The target was the bacterial co-chaperonin GroES.

Target sequence: MEKTNVKPLGDNVLVEPQEAKKKTEQGIYLPDDASGETPQEGKIIAIGDSKEIKVKKGQTVIFKRYGGTDIKINDKKYIILKNEDILAIVE

Starting nanobody, numbered sequentially rather than by an antibody scheme: QLQLVESGGGLVQAGGSMRLSCAASGFTDDDEMGWHRQAPGKQRELVAKIDGFSAYYDDSVKGRFTISRDNTKNTVYLQMNSLKVEDTAVYYCAALAEEGGDLSGYWGQGTQVTVSS

The two are predicted to dock like this:
Amino acid sequence: MEKTNVKPLGDNVLVEPQEAKKKTEQGIYLPDDASGETPQEGKIIAIGDSKEIKVKKGQTVIFKRYGGTDIKINDKKYIILKNEDILAIVE
Amino acid sequence: QLQLVESGGGLVQAGGSMRLSCAASGFTDDDEMGWHRQAPGKQRELVAKIDGFSAYYDDSVKGRFTISRDNTKNTVYLQMNSLKVEDTAVYYCAALAEEGGDLSGYWGQGTQVTVSS
Repeated sequence: MEKTNVKPLGDNVLVEPQEAKKKTEQGIYLPDDASGETPQEGKIIAIGDSKEIKVKKGQTVIFKRYGGTDIKINDKKYIILKNEDILAIVE
Repeated sequence: QLQLVESGGGLVQAGGSMRLSCAASGFTDDDEMGWHRQAPGKQRELVAKIDGFSAYYDDSVKGRFTISRDNTKNTVYLQMNSLKVEDTAVYYCAALAEEGGDLSGYWGQGTQVTVSS
């Protein structure tokens, strides 16, 4: 049995991005290139050991669209983000 | 102890059916489970995965393969129908688990499926 373990360091967090909802035929939920950035949602999977991190495993967060580093685990995409790139918790 | 043990592979004629089993001891319903396959000379690819009640299938197997989970036996199944020669591969059980505040990915040893014409 083969195993890969990922632990974020410092003020980093590991996020599973939420898949974009299927857009309607009106296209209302796609990012608008002329208006700039649309925040992304995702689930906190793991957090680093920095005491500045205020989010917890299992919370859904909104974060900066272009932040972070993409990684794959078992062919599934995750993002390593800095805590400062997290904008809000969705409750 | 966490374990992933595949079984049920073998030789089958095209058009036939086969069911793979993955004994997934120590994994829970919250863990994402899946089947991947690797044909000779190719990269390993996702076939199907199950996360809670949601299942995903690669387009090449939709309508022919079904992934299911029996939580009382800690076993994940892949029912393969209408098998084609191109389905010949080593099939691996895979799991994603959140342990001790970390994310871990796991792979079984694989079971050979050979589809003959």

All structures and binding effects here are computed estimates that only experiments could confirm.

The first variant made the mutation Tyr106→His in the binder's CDR3 loop, where the tyrosine lay against the target's Met1 and Lys3. This was predicted to be strongly deleterious. No reliable bound arrangement emerged, perhaps because the smaller, more polar ring covered those side chains poorly.

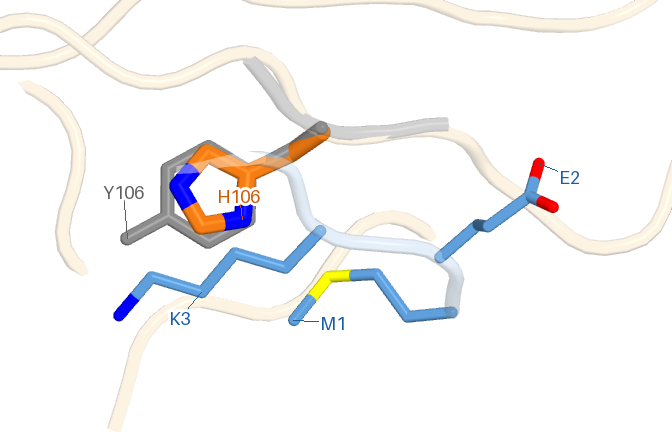
Tyr106→His overlaid on the parent's pose near target Met1, Glu2 and Lys3, with the old side chain gray, the new one orange and target residues blue. Each close-up shows one of several predicted models, with close polar atoms joined by dashes; a bond that most other predictions lack is treated as absent in the text.

Gly101→Asn added a side chain where CDR3 only grazed the target's Ile45, Ala46, Ile47 and Lys57. The modelled interface improved, and this variant became the parent for subsequent mutations. The asparagine also made little contact, but the backbone of neighboring Gly100 gained a hydrogen bond to target Lys57, suggesting that the loop had settled into a better shape.

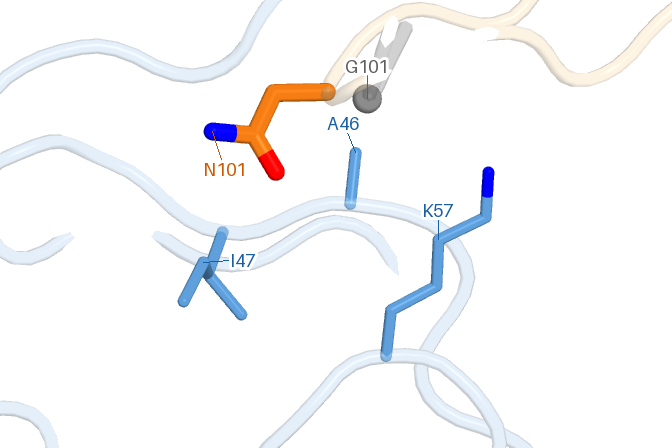
Gly101→Asn with target Ala46, Ile47 and Lys57.

In CDR2, Asp51→Arg reversed the charge of a residue with no consistent target contact. It was computed to be favorable and was carried forward. Arg51 sat near the target's Lys43, a pairing of like charges that hardly explains the gain. However, binder Glu98 formed a new salt bridge with that lysine, so the benefit may have been indirect.

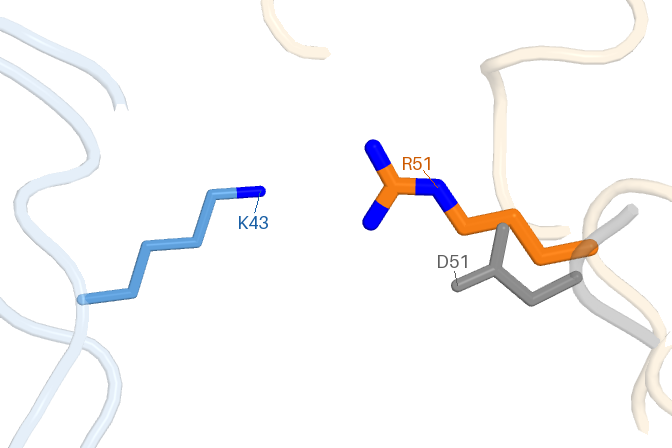
Asp51→Arg with target Lys43.

Tyr106→Thr replaced the ring resting on target Met1 and Lys3, at a position whose backbone now also hydrogen-bonded to target Asn74. The modelled interface deteriorated sharply. As with histidine, the binder could not be placed reliably, suggesting that this spot needs a large aromatic surface.

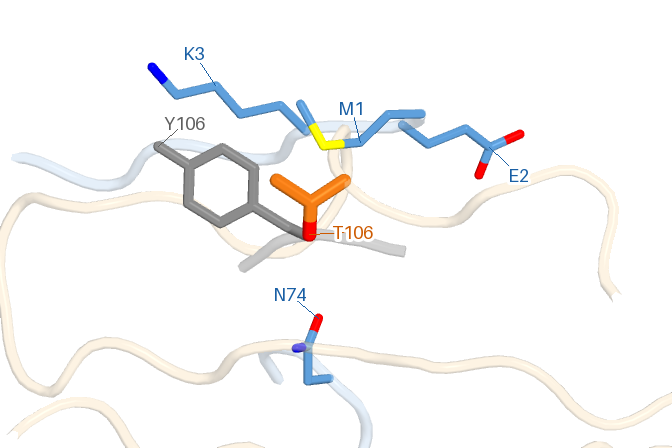
Tyr106→Thr overlaid on the parent's pose near target Met1, Glu2, Lys3 and Asn74.

In the current parent, Asn101 packed against target Ala46 and Ile47 and hydrogen-bonded to the Ile47 backbone. Asn101→Phe was predicted to be deleterious. Only the packing on Ile47 survived, and the bulky ring probably fitted this edge of the site less well than a compact polar group.

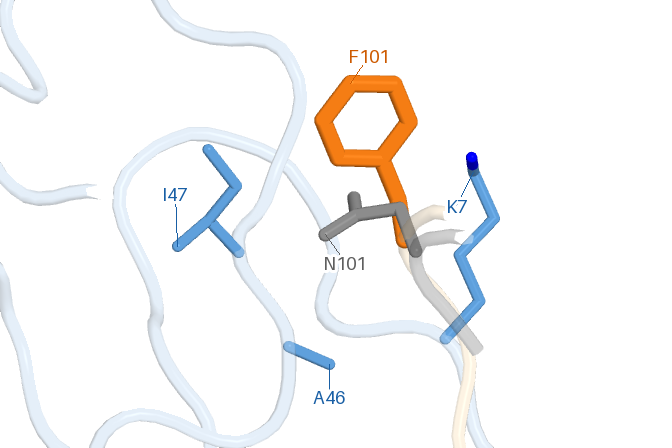
Asn101→Phe with target Lys7, Ala46 and Ile47.

Glu98→Gln neutralized a CDR3 residue that formed salt bridges with target Lys43 and Lys57, leaned on Ile45 and lay near the like-charged Glu16. The change was computed to be unfavorable. Glutamine kept the Ile45 contact but lost both bridges, which apparently mattered more than any relief from repulsion.

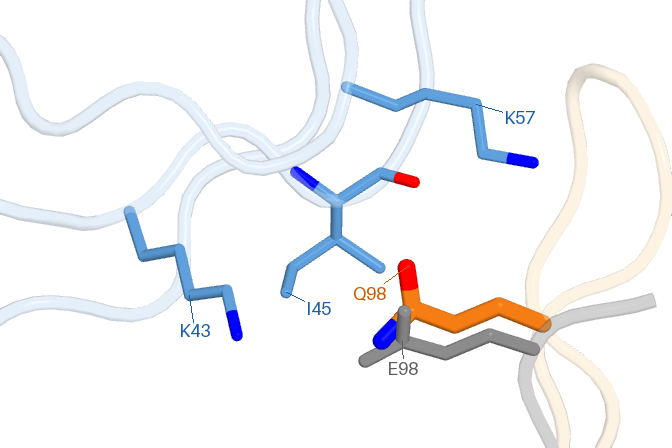
Glu98→Gln with target Lys43, Ile45 and Lys57.

Asn101→Val put a branched hydrophobic group in place of the amide touching target Ala46 and Ile47. The predicted effect was severely deleterious, and there was no dependable pose to interpret. One possibility is that valine, which branches next to the backbone, resisted a loop shape that glycine and asparagine adopt readily.

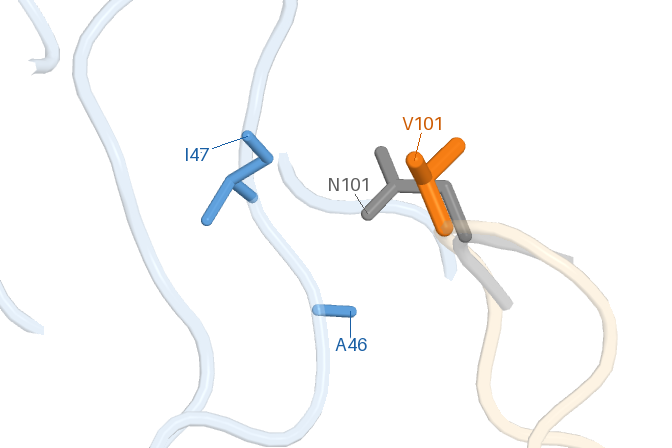
Asn101→Val with target Ala46 and Ile47.

Glu98→Leu placed a nonpolar side chain where glutamate had touched target Ile45 and paired with Lys43 and Lys57. The modelled interface deteriorated. Leucine still reached Ile45, but the salt bridges disappeared, as did binder Asn101's packing on target Ile47. Hydrophobic contact seemed a poor substitute for charge here.

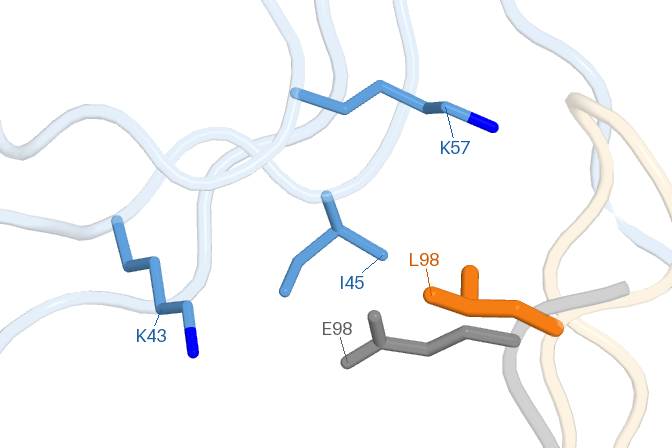
Glu98→Leu with target Lys43, Ile45 and Lys57.

Further along CDR3, Asp102→Ser shortened a residue lying against target Asn5 and Lys7. This was predicted to be beneficial, and the variant became the parent. Serine kept the Lys7 contact and hydrogen-bonded to Asn5. Aspartate had formed no salt bridge with the lysine, so trading its charge for a well-placed hydroxyl probably cost little.

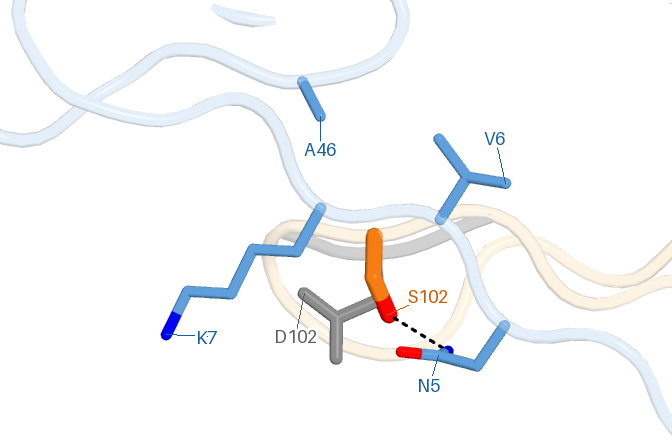
Asp102→Ser with target Asn5, Val6, Lys7 and Ala46.

Gly100→Glu introduced an acid where the binder's backbone hydrogen-bonded to target Lys57. It was predicted to be neutral, and the parent stayed. The glutamate scarcely reached the lysine, while the backbone of binder Glu99 took over the hydrogen bond, plausibly an even exchange.

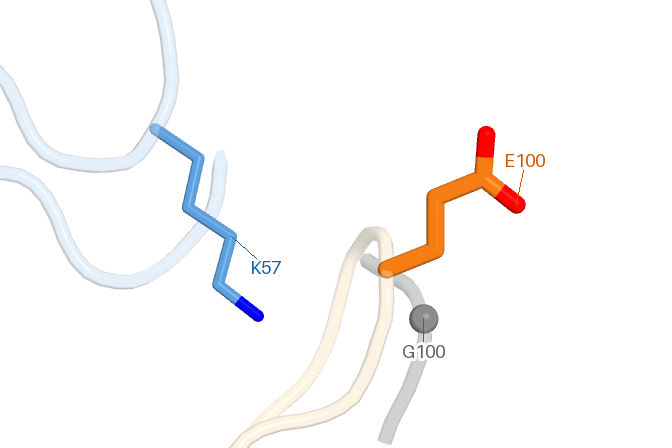
Gly100→Glu with target Lys57.

Glu98→Leu was then made in the Ser102 parent, where the glutamate paired with target Lys43 and touched Ile45. Again it was computed to be unfavorable. Leucine retained only the Ile45 contact, suggesting that the Lys43 bridge was valuable even without one to Lys57.

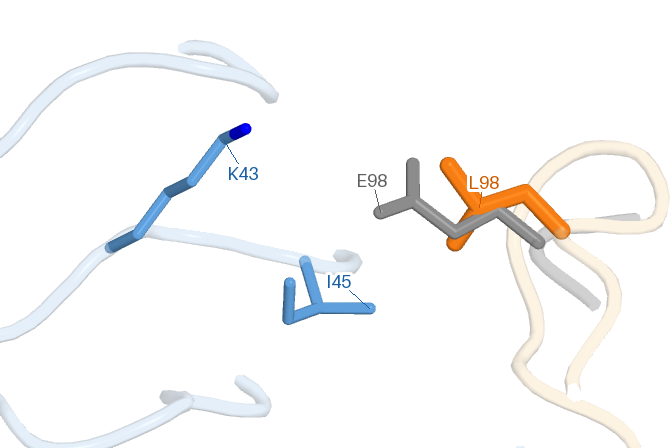
Glu98→Leu with target Lys43 and Ile45.

Asn101→Asp swapped the amide contacting target Ala46 and Ile47 for an acid of similar shape. The predicted effect was neutral, and asparagine was retained. Aspartate merely brushed the target and lacked the hydrogen bond to Ile47. A short polar side chain that suits the loop may therefore matter more than that particular bond.

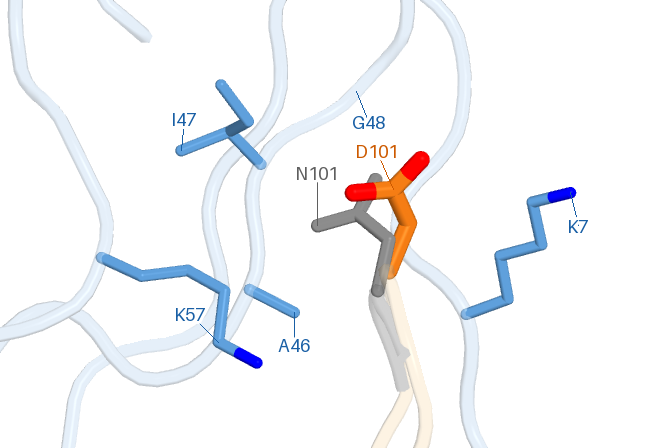
Asn101→Asp with target Lys7, Ala46, Ile47, Gly48 and Lys57.

In CDR1, Glu32→Pro replaced the salt-bridge partner of target Lys76. The modelled interface deteriorated. Proline still touched the lysine, binder Leu96 and Ser104 gained packing, and binder Lys49 no longer sat close to Lys76. These changes apparently did not repay the lost ion pair, and proline may also have strained the loop.

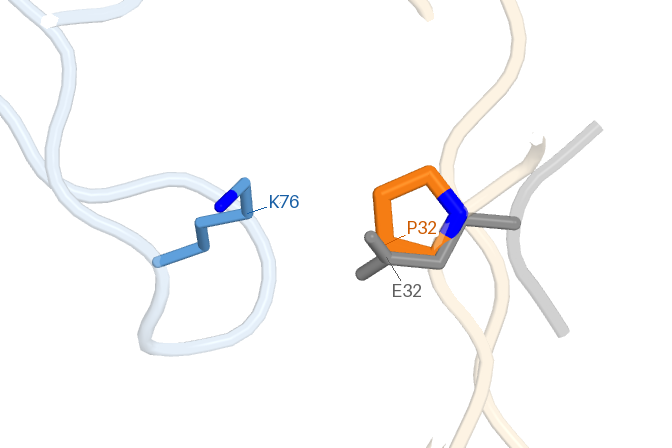
Glu32→Pro with target Lys76.

Ser102→Lys put a long, positive side chain where serine hydrogen-bonded to target Asn5 and touched Lys7. It was computed to be unfavorable. Lysine lay against both residues but gave up the hydrogen bond and approached target Lys3, where repulsion likely added to the cost.

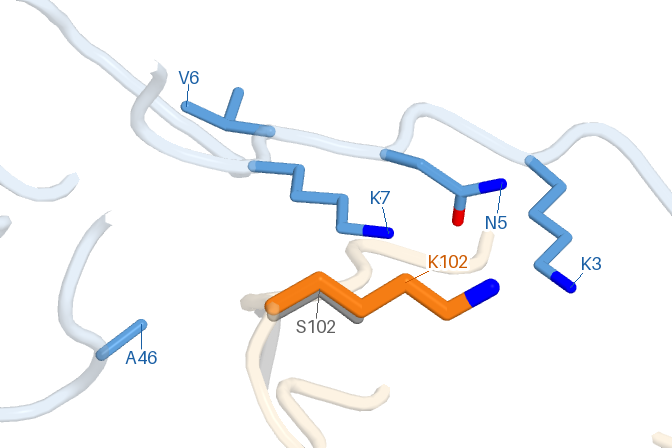
Ser102→Lys with target Lys3, Asn5, Val6, Lys7 and Ala46.

Gly105→Arg added bulk at a CDR3 position that paired backbone to backbone with target Thr4. The mutation was predicted to be strongly deleterious. Arginine kept that pairing and added contacts with target Thr4, Ile73 and Asn74, and further packing appeared elsewhere. Yet binder Ala95 lost its backbone hydrogen bond to Asn74, and binder Leu96 lost contact with the same residue. The arginine may have crowded them away, a reminder that extra contacts need not mean a better fit.

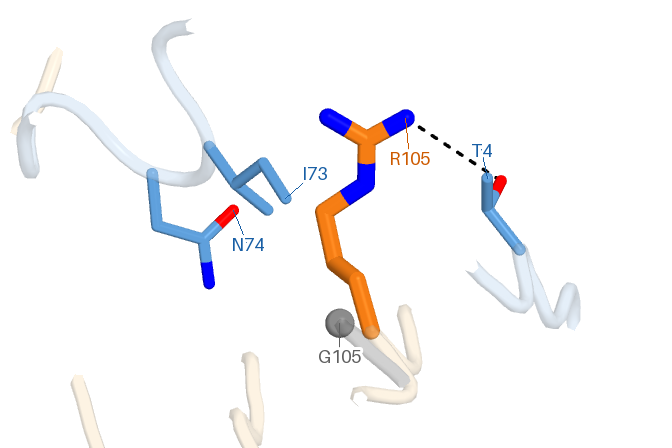
Gly105→Arg with target Thr4, Ile73 and Asn74.

Leu103→Met altered the CDR3 residue nestled among target Leu14, Ile45, Ile73 and Tyr78, with its backbone bonded to that of Val6. This was predicted to be neutral, so leucine stayed. Methionine kept everything except the Leu14 contact, suggesting that this hydrophobic patch accepts either similarly sized side chain.

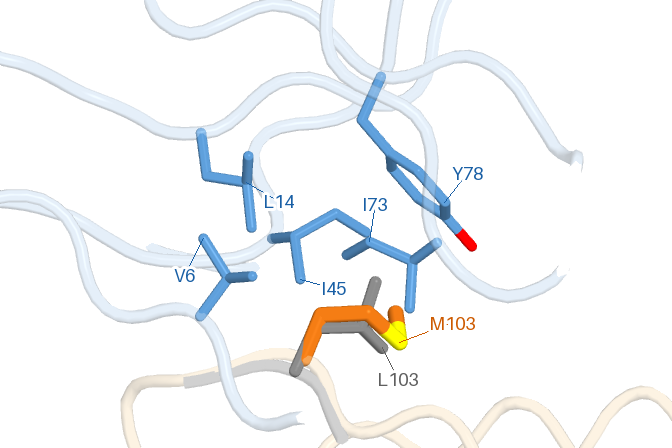
Leu103→Met with target Val6, Leu14, Ile45, Ile73 and Tyr78.

The best design combined Asp51→Arg, Gly101→Asn and Asp102→Ser, and was computed to be far more favorable than the start, with a confidently modelled interface.

Its sequence: QLQLVESGGGLVQAGGSMRLSCAASGFTDDDEMGWHRQAPGKQRELVAKIRGFSAYYDDSVKGRFTISRDNTKNTVYLQMNSLKVEDTAVYYCAALAEEGNSLSGYWGQGTQVTVSS

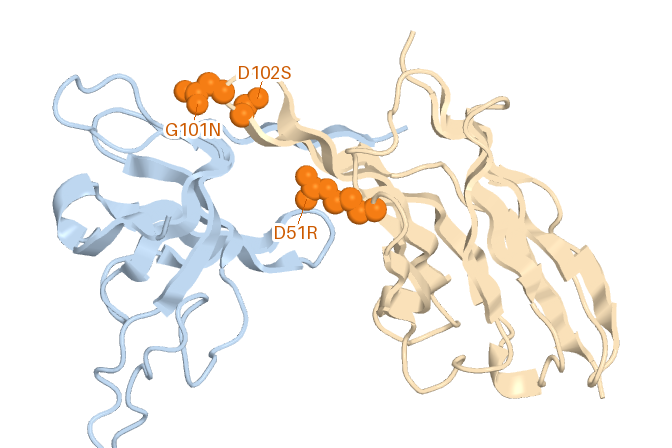
The final complex, with the target pale blue, the binder pale orange and the mutated side chains as orange spheres.

Taken together, the predictions favored a binder that ran along the N-terminal segment of GroES, pairing the backbones of binder Leu103, Gly105 and framework Trp107 with target Val6, Thr4 and Glu2. Within and beside that stretch, they favored tyrosine at 106, glycine at 105, leucine or methionine at 103, a small neutral hydrogen-bonding residue at 102, and asparagine or aspartate at 101. Around it, binder acids at 32 and 98 met target Lys76 and Lys43, and arginine was preferred to aspartate at 51, possibly indirectly. Binder Glu99 also paired with target Lys3, although neither it nor Trp107 was varied.

The predictions disfavored smaller replacements for the binder's Tyr106, a bulky residue at 105 and valine at 101 most strongly. They also argued against phenylalanine at 101, lysine at 102, and giving up the acids at 32 and 98.